Engineer: The target is a STAS domain-containing protein from Pseudonocardia. Its sequence is: MEEARPVHPPEPVTSSAREYSRDGLAEMLAVRPAPGLALLMLFGEIDLTGSADVGAWVEGQEADRVVLDLSDVGFVAARAARRLAEAQQTLRRRGSVVRVVVSGNPVLSRVLRLVGSFDLYDSVAAACR

The binder is a nanobody that starts as: QVQLVESGGGSAQPGGSLRLSCAVSGSLSDLLDMGWFRQAPGKQRELVARIDALLDEINYADSVKGRFTISRDNGWNTVYLQSNSLKPEDSAVYYCNVVKINRRRREVEEYWGQGTQVTVSS

Predicted structure:
Amino acid sequence: MEEARPVHPPEPVTSSAREYSRDGLAEMLAVRPAPGLALLMLFGEIDLTGSADVGAWVEGQEADRVVLDLSDVGFVAARAARRLAEAQQTLRRRGSVVRVVVSGNPVLSRVLRLVGSFDLYDSVAAACR
Amino acid sequence: QVQLVESGGGSAQPGGSLRLSCAVSGSLSDLLDMGWFRQAPGKQRELVARIDALLDEINYADSVKGRFTISRDNGWNTVYLQSNSLKPEDSAVYYCNVVKINRRRREVEEYWGQGTQVTVSS
Repeated sequence: MEEARPVHPPEPVTSSAREYSRDGLAEMLAVRPAPGLALLMLFGEIDLTGSADVGAWVEGQEADRVVLDLSDVGFVAARAARRLAEAQQTLRRRGSVVRVVVSGNPVLSRVLRLVGSFDLYDSVAAACR
Repeated sequence: QVQLVESGGGSAQPGGSLRLSCAVSGSLSDLLDMGWFRQAPGKQRELVARIDALLDEINYADSVKGRFTISRDNGWNTVYLQSNSLKPEDSAVYYCNVVKINRRRREVEEYWGQGTQVTVSS
């Protein structure tokens, strides 16, 4: 249900879950553009050393819809992709719809298809609707 | 960087209309939100109308619902506020607002125009 917001501007979409992995090249930003929607943006590379931290961060998010945006991820090791599949499964068991954005990266798309049942989208906007 | 320039403000009689425009330039990738806010002297800035860019959904403040209409062009280069049935309490500086993600800085960024005055005679 959409309602006009009063006195204060709408809360900017928060970036409260911005994290830096010490042993990885990945950065993570959580944005909540609407009630019940979490946009989880990953940046950089997700190698073997960062895969557990990234997976834990993803699976710890609470929302009715979770959109995992890999548009700025250059590389995902197979073990990291499997960890993301596990995080997705955990979120789905909690009742979340999980969608994944892979924009213009056919190698990443192939890795993800080999390791899990990801619901892949070409854009954040499509995945959020 | 995003730049916002409002226009279309001015004076109106009660019951009149004004159409506000906001010209938006710069990078609009990862747009989250566009809208109009207003601020009367001595009051806090308040939401008037907004469009959620991800869901393409519109919200209005209760005080303007049914009288004001927000719209945009297909490219999000211009956002409009058609302000009908104006009342003296609508007098304020009206600001255009954009919220977007800056992927390089890993931040949510918020931009404001300099504002355009709307004055409705009492």

Where does it sit?

Analyst: Across the target's strands, reaching a proline-rich N-terminal loop and the C-terminal helix. Every structure and outcome here is a computed prediction, not a laboratory measurement. Numbering runs sequentially along each chain, without an antibody scheme.

Engineer: The first trial is I58L+R106A. Binder Ile58 in CDR2 has no stable contact. Arg106 in CDR3 lies against target Phe43 and salt-bridges Glu27, close to the like-charged Arg18. Would predicted binding be weaker or stronger?

Analyst: Probably neither, so the starting design remains the current lead. The pose shifts, and Ala106 still touches target Glu27 and Phe43. Losing the repulsion may offset losing the salt bridge, though neither change is isolated.

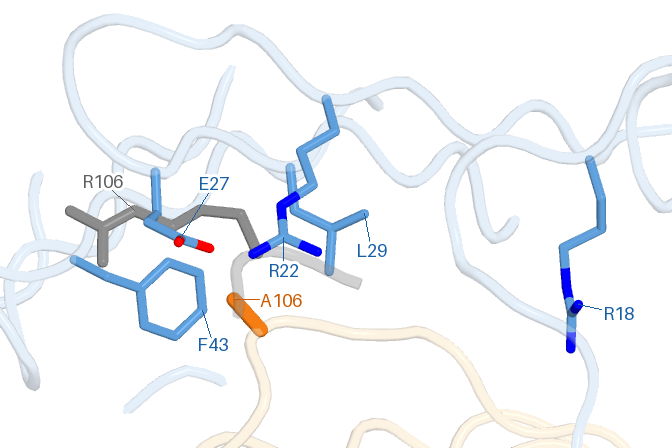
R106A is shown with the old side chain gray, the new one orange, and target residues including Arg18, Glu27 and Phe43 blue. Only one of the repeated predictions is pictured each time, with dashes for its possible hydrogen bonds; the text follows the consensus of the predictions, so the two can differ.

Engineer: R106K+V108F changes that arginine and nearby binder Val108, which grazes target Val31. True or false: modelled binding changes very little.

Analyst: False; predicted binding deteriorates. No reliable pose emerges, so contacts cannot say which change is responsible.

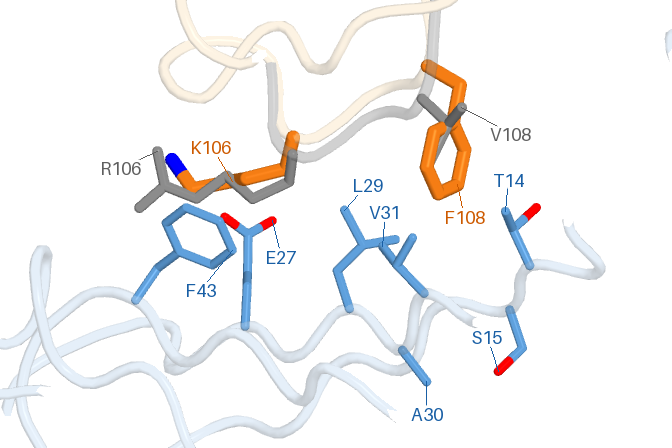
R106K+V108F is shown with target Glu27, Val31 and Phe43.

Engineer: Binder Arg50 in CDR2 has no lasting target contact. What happens with R50V?

Analyst: Binding is predicted to improve, and this becomes the current lead. The binder shifts, and Val50 meets target Thr14. A compact, uncharged side chain may fit better beside that loop.

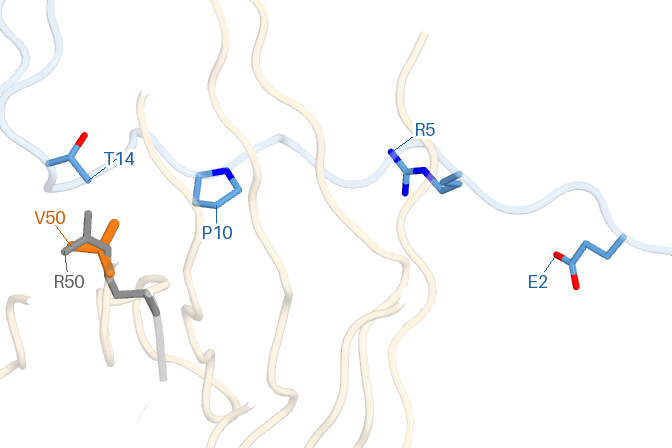
R50V is shown with target Arg5, Pro10 and Thr14.

Engineer: Binder Asp52 in CDR2 only brushes target Pro33 and Ala34. Should D52N count as a gain of binding?

Analyst: Yes, a gain is predicted, and it joins R50V in the current lead. Asn52 hydrogen-bonds to the backbone of target Pro33, plausibly because its amide can donate a hydrogen bond where a carboxylate cannot.

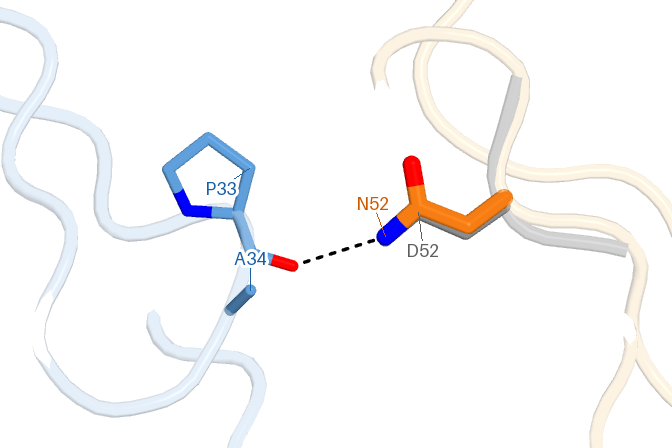
D52N is shown with target Pro33 and Ala34.

Engineer: Binder Leu54 in CDR2 rests on target Pro33 and Val124, with a backbone hydrogen bond to Arg129. Would L54V make the binder better?

Analyst: Probably not; it looks worse. In a shifted pose, Val54 touches target Pro33 and Cys128 but loses Val124 and the Arg129 bond. Valine may be too short, and new contacts from binder Leu32 and Leu55 apparently do not compensate.

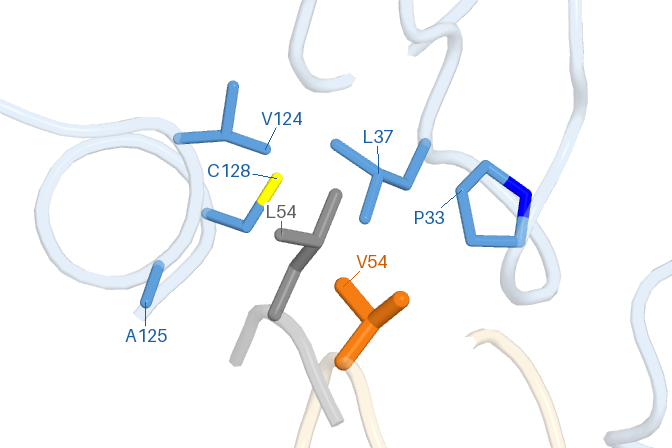
L54V is shown with target Pro33, Val124 and Cys128.

Engineer: L54Q replaces the same leucine. Would its predicted binding be weaker or stronger?

Analyst: Far weaker, most likely. There is no dependable pose to inspect, but a polar amide may suit this nonpolar patch poorly.

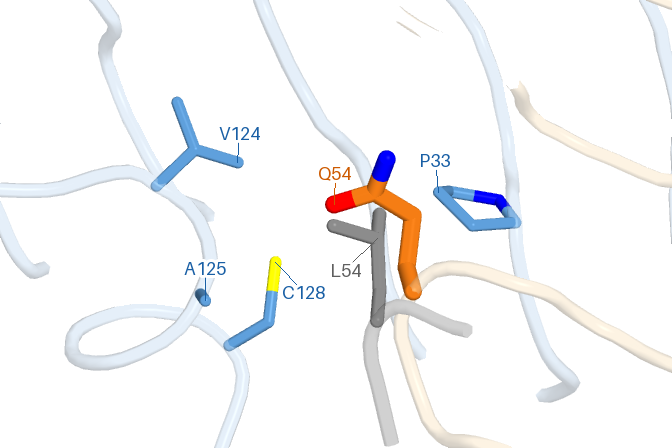
L54Q is shown with target Pro33, Val124 and Cys128.

Engineer: True or false: L54A, again at that patch, changes computed binding very little.

Analyst: False; predicted binding deteriorates sharply. Ala54 touches only target Cys128, which binder Leu55 gives up for target Ala34. As with valine, being nonpolar seems insufficient without leucine's reach.

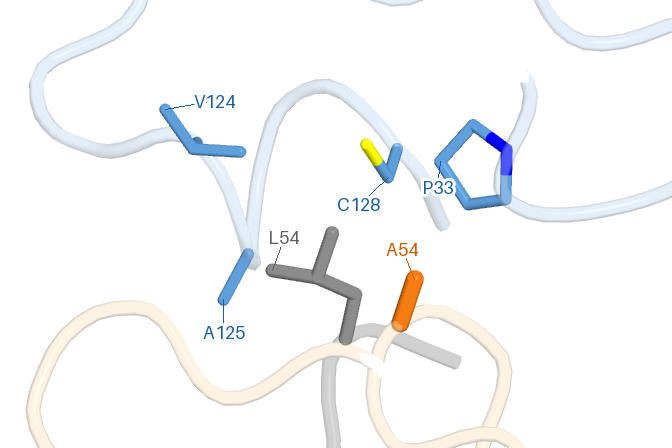
L54A is shown with target Pro33, Val124 and Cys128.

Engineer: Binder Ala53 in CDR2 grazes target Arg129. Arg103 in CDR3 lies on target Met41 and salt-bridges Asp69 and Asp72. What happens with A53S+R103K?

Analyst: Binding is expected to deteriorate. Ser53 keeps the faint contact, while Lys103 keeps both bridges but trades target Met41 for Phe43 as the pose moves. Arginine's shape may matter beyond its charge, though the serine could also be responsible.

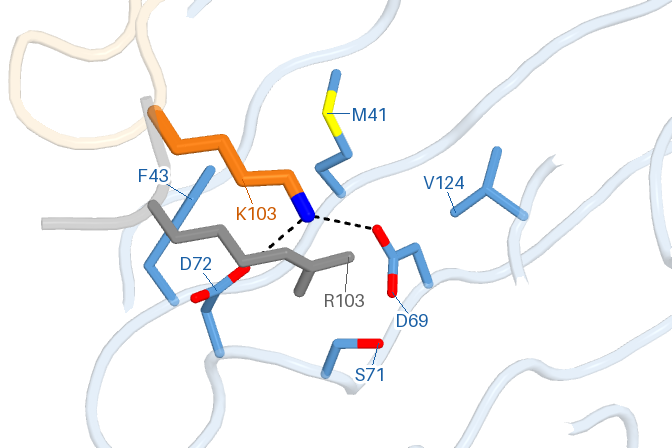
R103K is shown with target Met41, Phe43, Asp69 and Asp72.

Engineer: Binder Leu32 in CDR1 contacts target Tyr20 and Val31, while Leu54 sits on target Pro33 and Val124. Is L32P+L54M a gain-of-binding variant?

Analyst: No, a large loss is predicted, with no trustworthy pose. Proline might distort CDR1, or methionine might fit poorly; their effects cannot be separated.

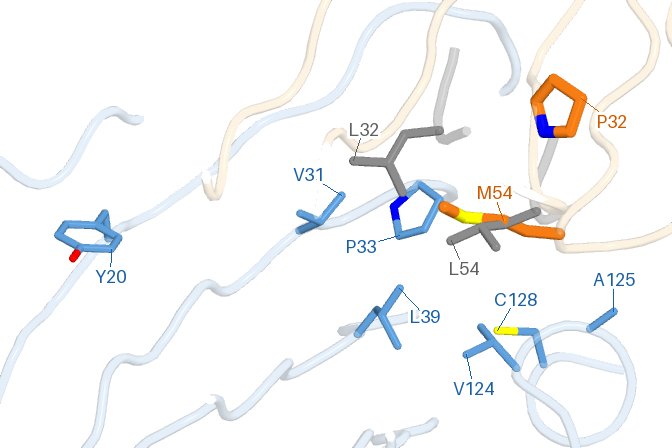
L32P+L54M is shown with target Tyr20, Val31, Pro33 and Val124.

Engineer: R103Y replaces the arginine bridging the target's two aspartates. Would it make the binder better?

Analyst: Probably not; it looks far worse. Tyr103 touches target Met41, Phe43 and both aspartates, hydrogen-bonding to Asp69. A neutral ring apparently cannot make up for the lost salt bridges.

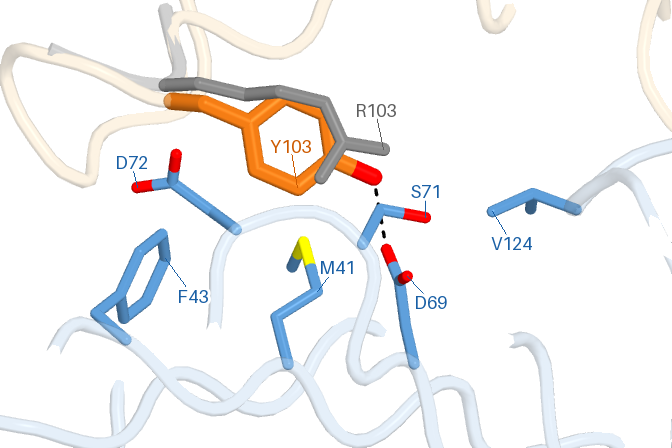
R103Y is shown with target Met41, Phe43, Asp69 and Asp72.

Engineer: L32A changes only the leucine against target Tyr20 and Val31. Is predicted binding weaker or stronger?

Analyst: Much weaker, most likely. No convincing pose is available to explain it, but leucine's bulk may support the interface or the shape of CDR1.

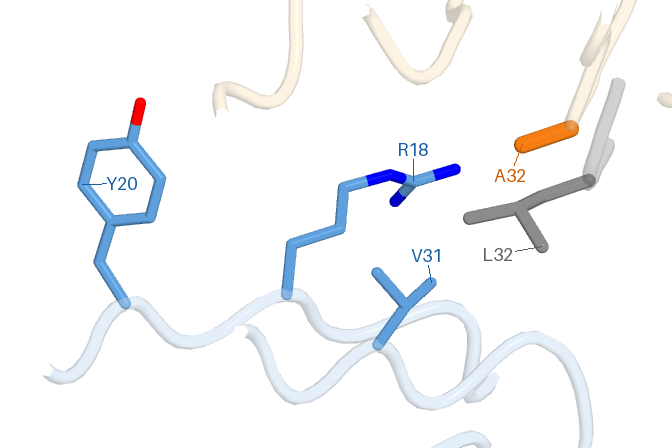
L32A is shown with target Arg18, Tyr20 and Val31.

Engineer: Binder Leu55 in CDR2 nestles against target Leu37 and Cys128. True or false: L55R changes predicted binding very little.

Analyst: False; modelled binding deteriorates. Arg55 keeps target Leu37 and hydrogen-bonds to the Cys128 backbone, but approaches Arg65. The pose shifts, and binder Leu54 loses its bond to target Arg129. Repulsion between the positive charges may be the cause.

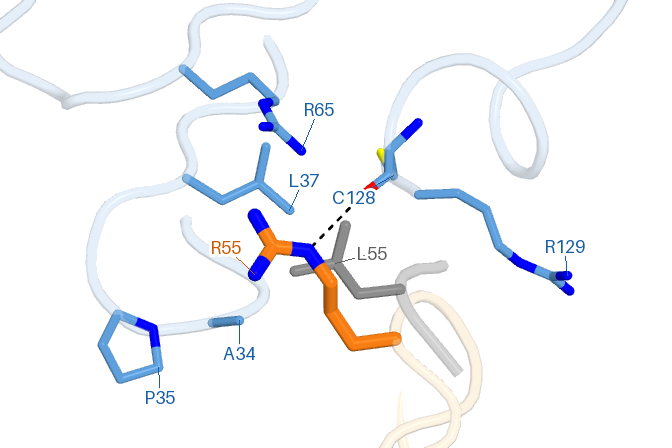
L55R is shown with target Leu37, Arg65 and Cys128.

Engineer: Binder Arg105 in CDR3 just skims target Arg22. What happens with R105Y?

Analyst: Binding is expected to stay level, and the current lead stands. The pose moves, but Tyr105 finds no consistent partner, suggesting that this side chain contributes little.

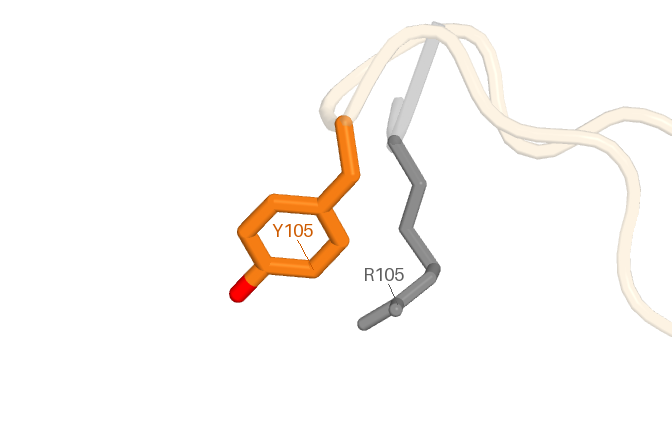
R105Y is shown with no target residue near enough to draw.

Engineer: Binder Asp33 in CDR1 salt-bridges target Arg18 and hydrogen-bonds to Tyr20. Val99 in CDR3 also touches that tyrosine. Should D33F+V99E count as a gain of binding?

Analyst: Yes, it is predicted to gain, and both changes enter the current lead. The binder repositions, with Phe33 against target Val13, Thr14 and Pro33. Binder Glu99 contacts target Pro12 and Val13, and hydrogen-bonds to the Val13 and Thr14 backbone and the Thr14 side chain. Binder Arg105 adds a backbone bond to target Arg18. This grip on the N-terminal loop may outweigh the lost salt bridge, though neither change can be credited alone.

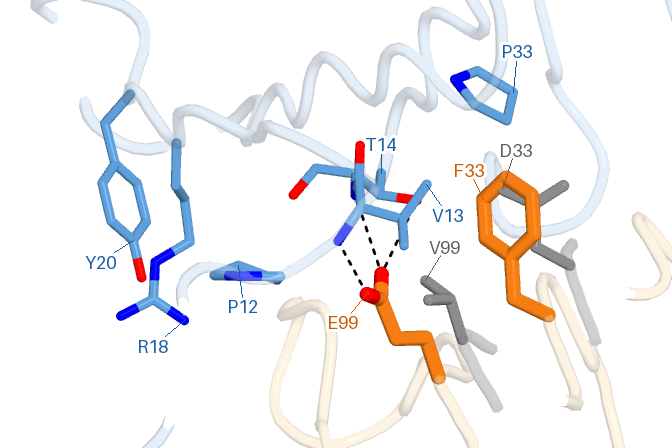
D33F+V99E is shown with target Pro12, Val13, Thr14, Arg18, Tyr20 and Pro33.

Engineer: Binder Arg103 still lies on target Met41 and bridges Asp69 and Asp72. Would R103H make the binder better?

Analyst: Probably not; it looks much worse. His103 reaches only target Asp72, forming a hydrogen bond. Histidine is shorter and mostly neutral, so, like tyrosine, it presumably cannot satisfy the acidic pair.

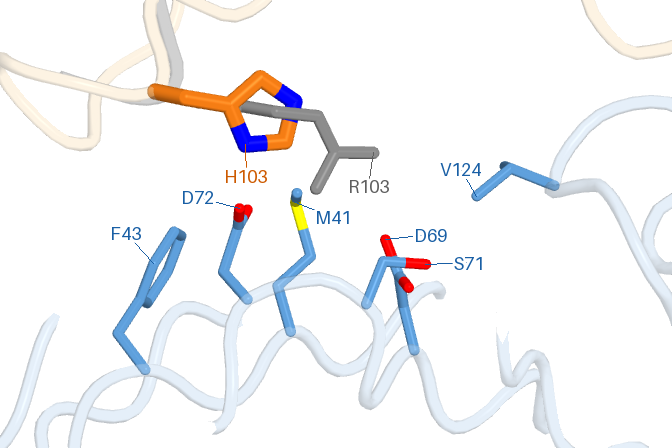
R103H is shown with target Met41, Asp69 and Asp72.

Engineer: Binder Arg106 retains its contacts with target Glu27 and Phe43, and now has a backbone hydrogen bond to Arg18. Is R106G predicted to weaken or strengthen binding?

Analyst: Weaken it, most likely. In a shifted pose, Gly106 only brushes target Glu27, Leu29 and Phe43. Both backbone bonds to target Arg18 disappear, and binder Val108 leaves target Val31. Since alanine is tolerated in the earlier paired trial, lost packing or added flexibility may matter more than lost charge.

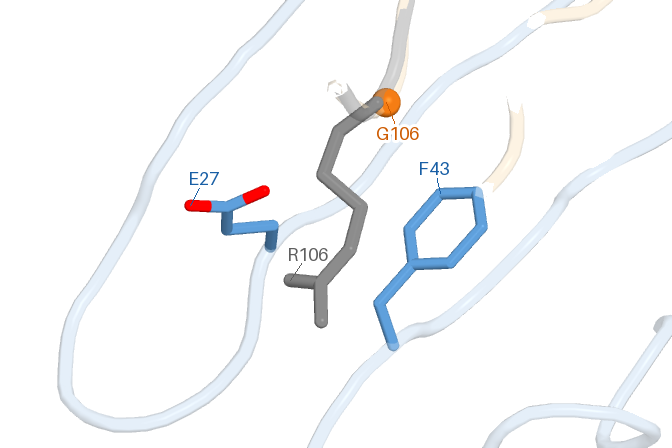
R106G is shown with target Glu27 and Phe43, the old binder laid onto the new pose.

Engineer: Which design comes out best overall?

Analyst: R50V+D52N+D33F+V99E, which is predicted to bind far better than the start and has a confidently modelled interface. Its sequence is: QVQLVESGGGSAQPGGSLRLSCAVSGSLSDLLFMGWFRQAPGKQRELVAVINALLDEINYADSVKGRFTISRDNGWNTVYLQSNSLKPEDSAVYYCNVEKINRRRREVEEYWGQGTQVTVSS

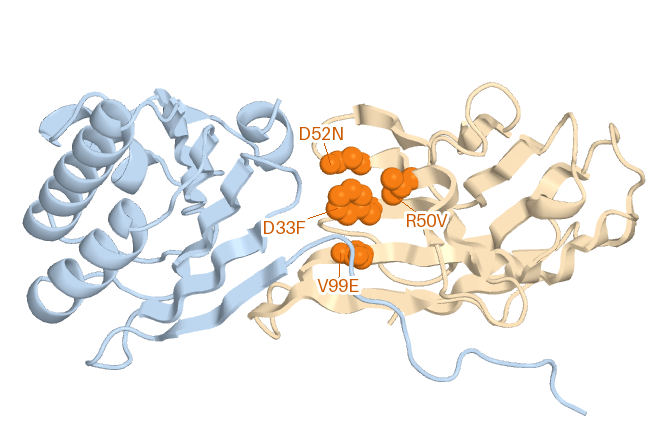
The final complex is shown with the target pale blue, the binder pale orange, and side chains that differ from the start as orange spheres.

Engineer: What does this target want from a binder?

Analyst: The predictions favor arginine at binder position 103, facing target Asp69 and Asp72, and leucines at binder 54 and 55 for the nonpolar surface around target Pro33, Leu37 and Cys128. Binder Asn52 supplies a donor to the target backbone. Along the target's N-terminal loop, they favor a compact binder Val50 and the pairing of aromatic Phe33 with hydrogen-bond-accepting Glu99. They also favor keeping binder Leu32, which ends up against target Thr14.

On the binder, they argue against shrinking Leu32 or Leu54, a polar side chain at 54, positive charge at 55, neutral rings at 103 and glycine at 106.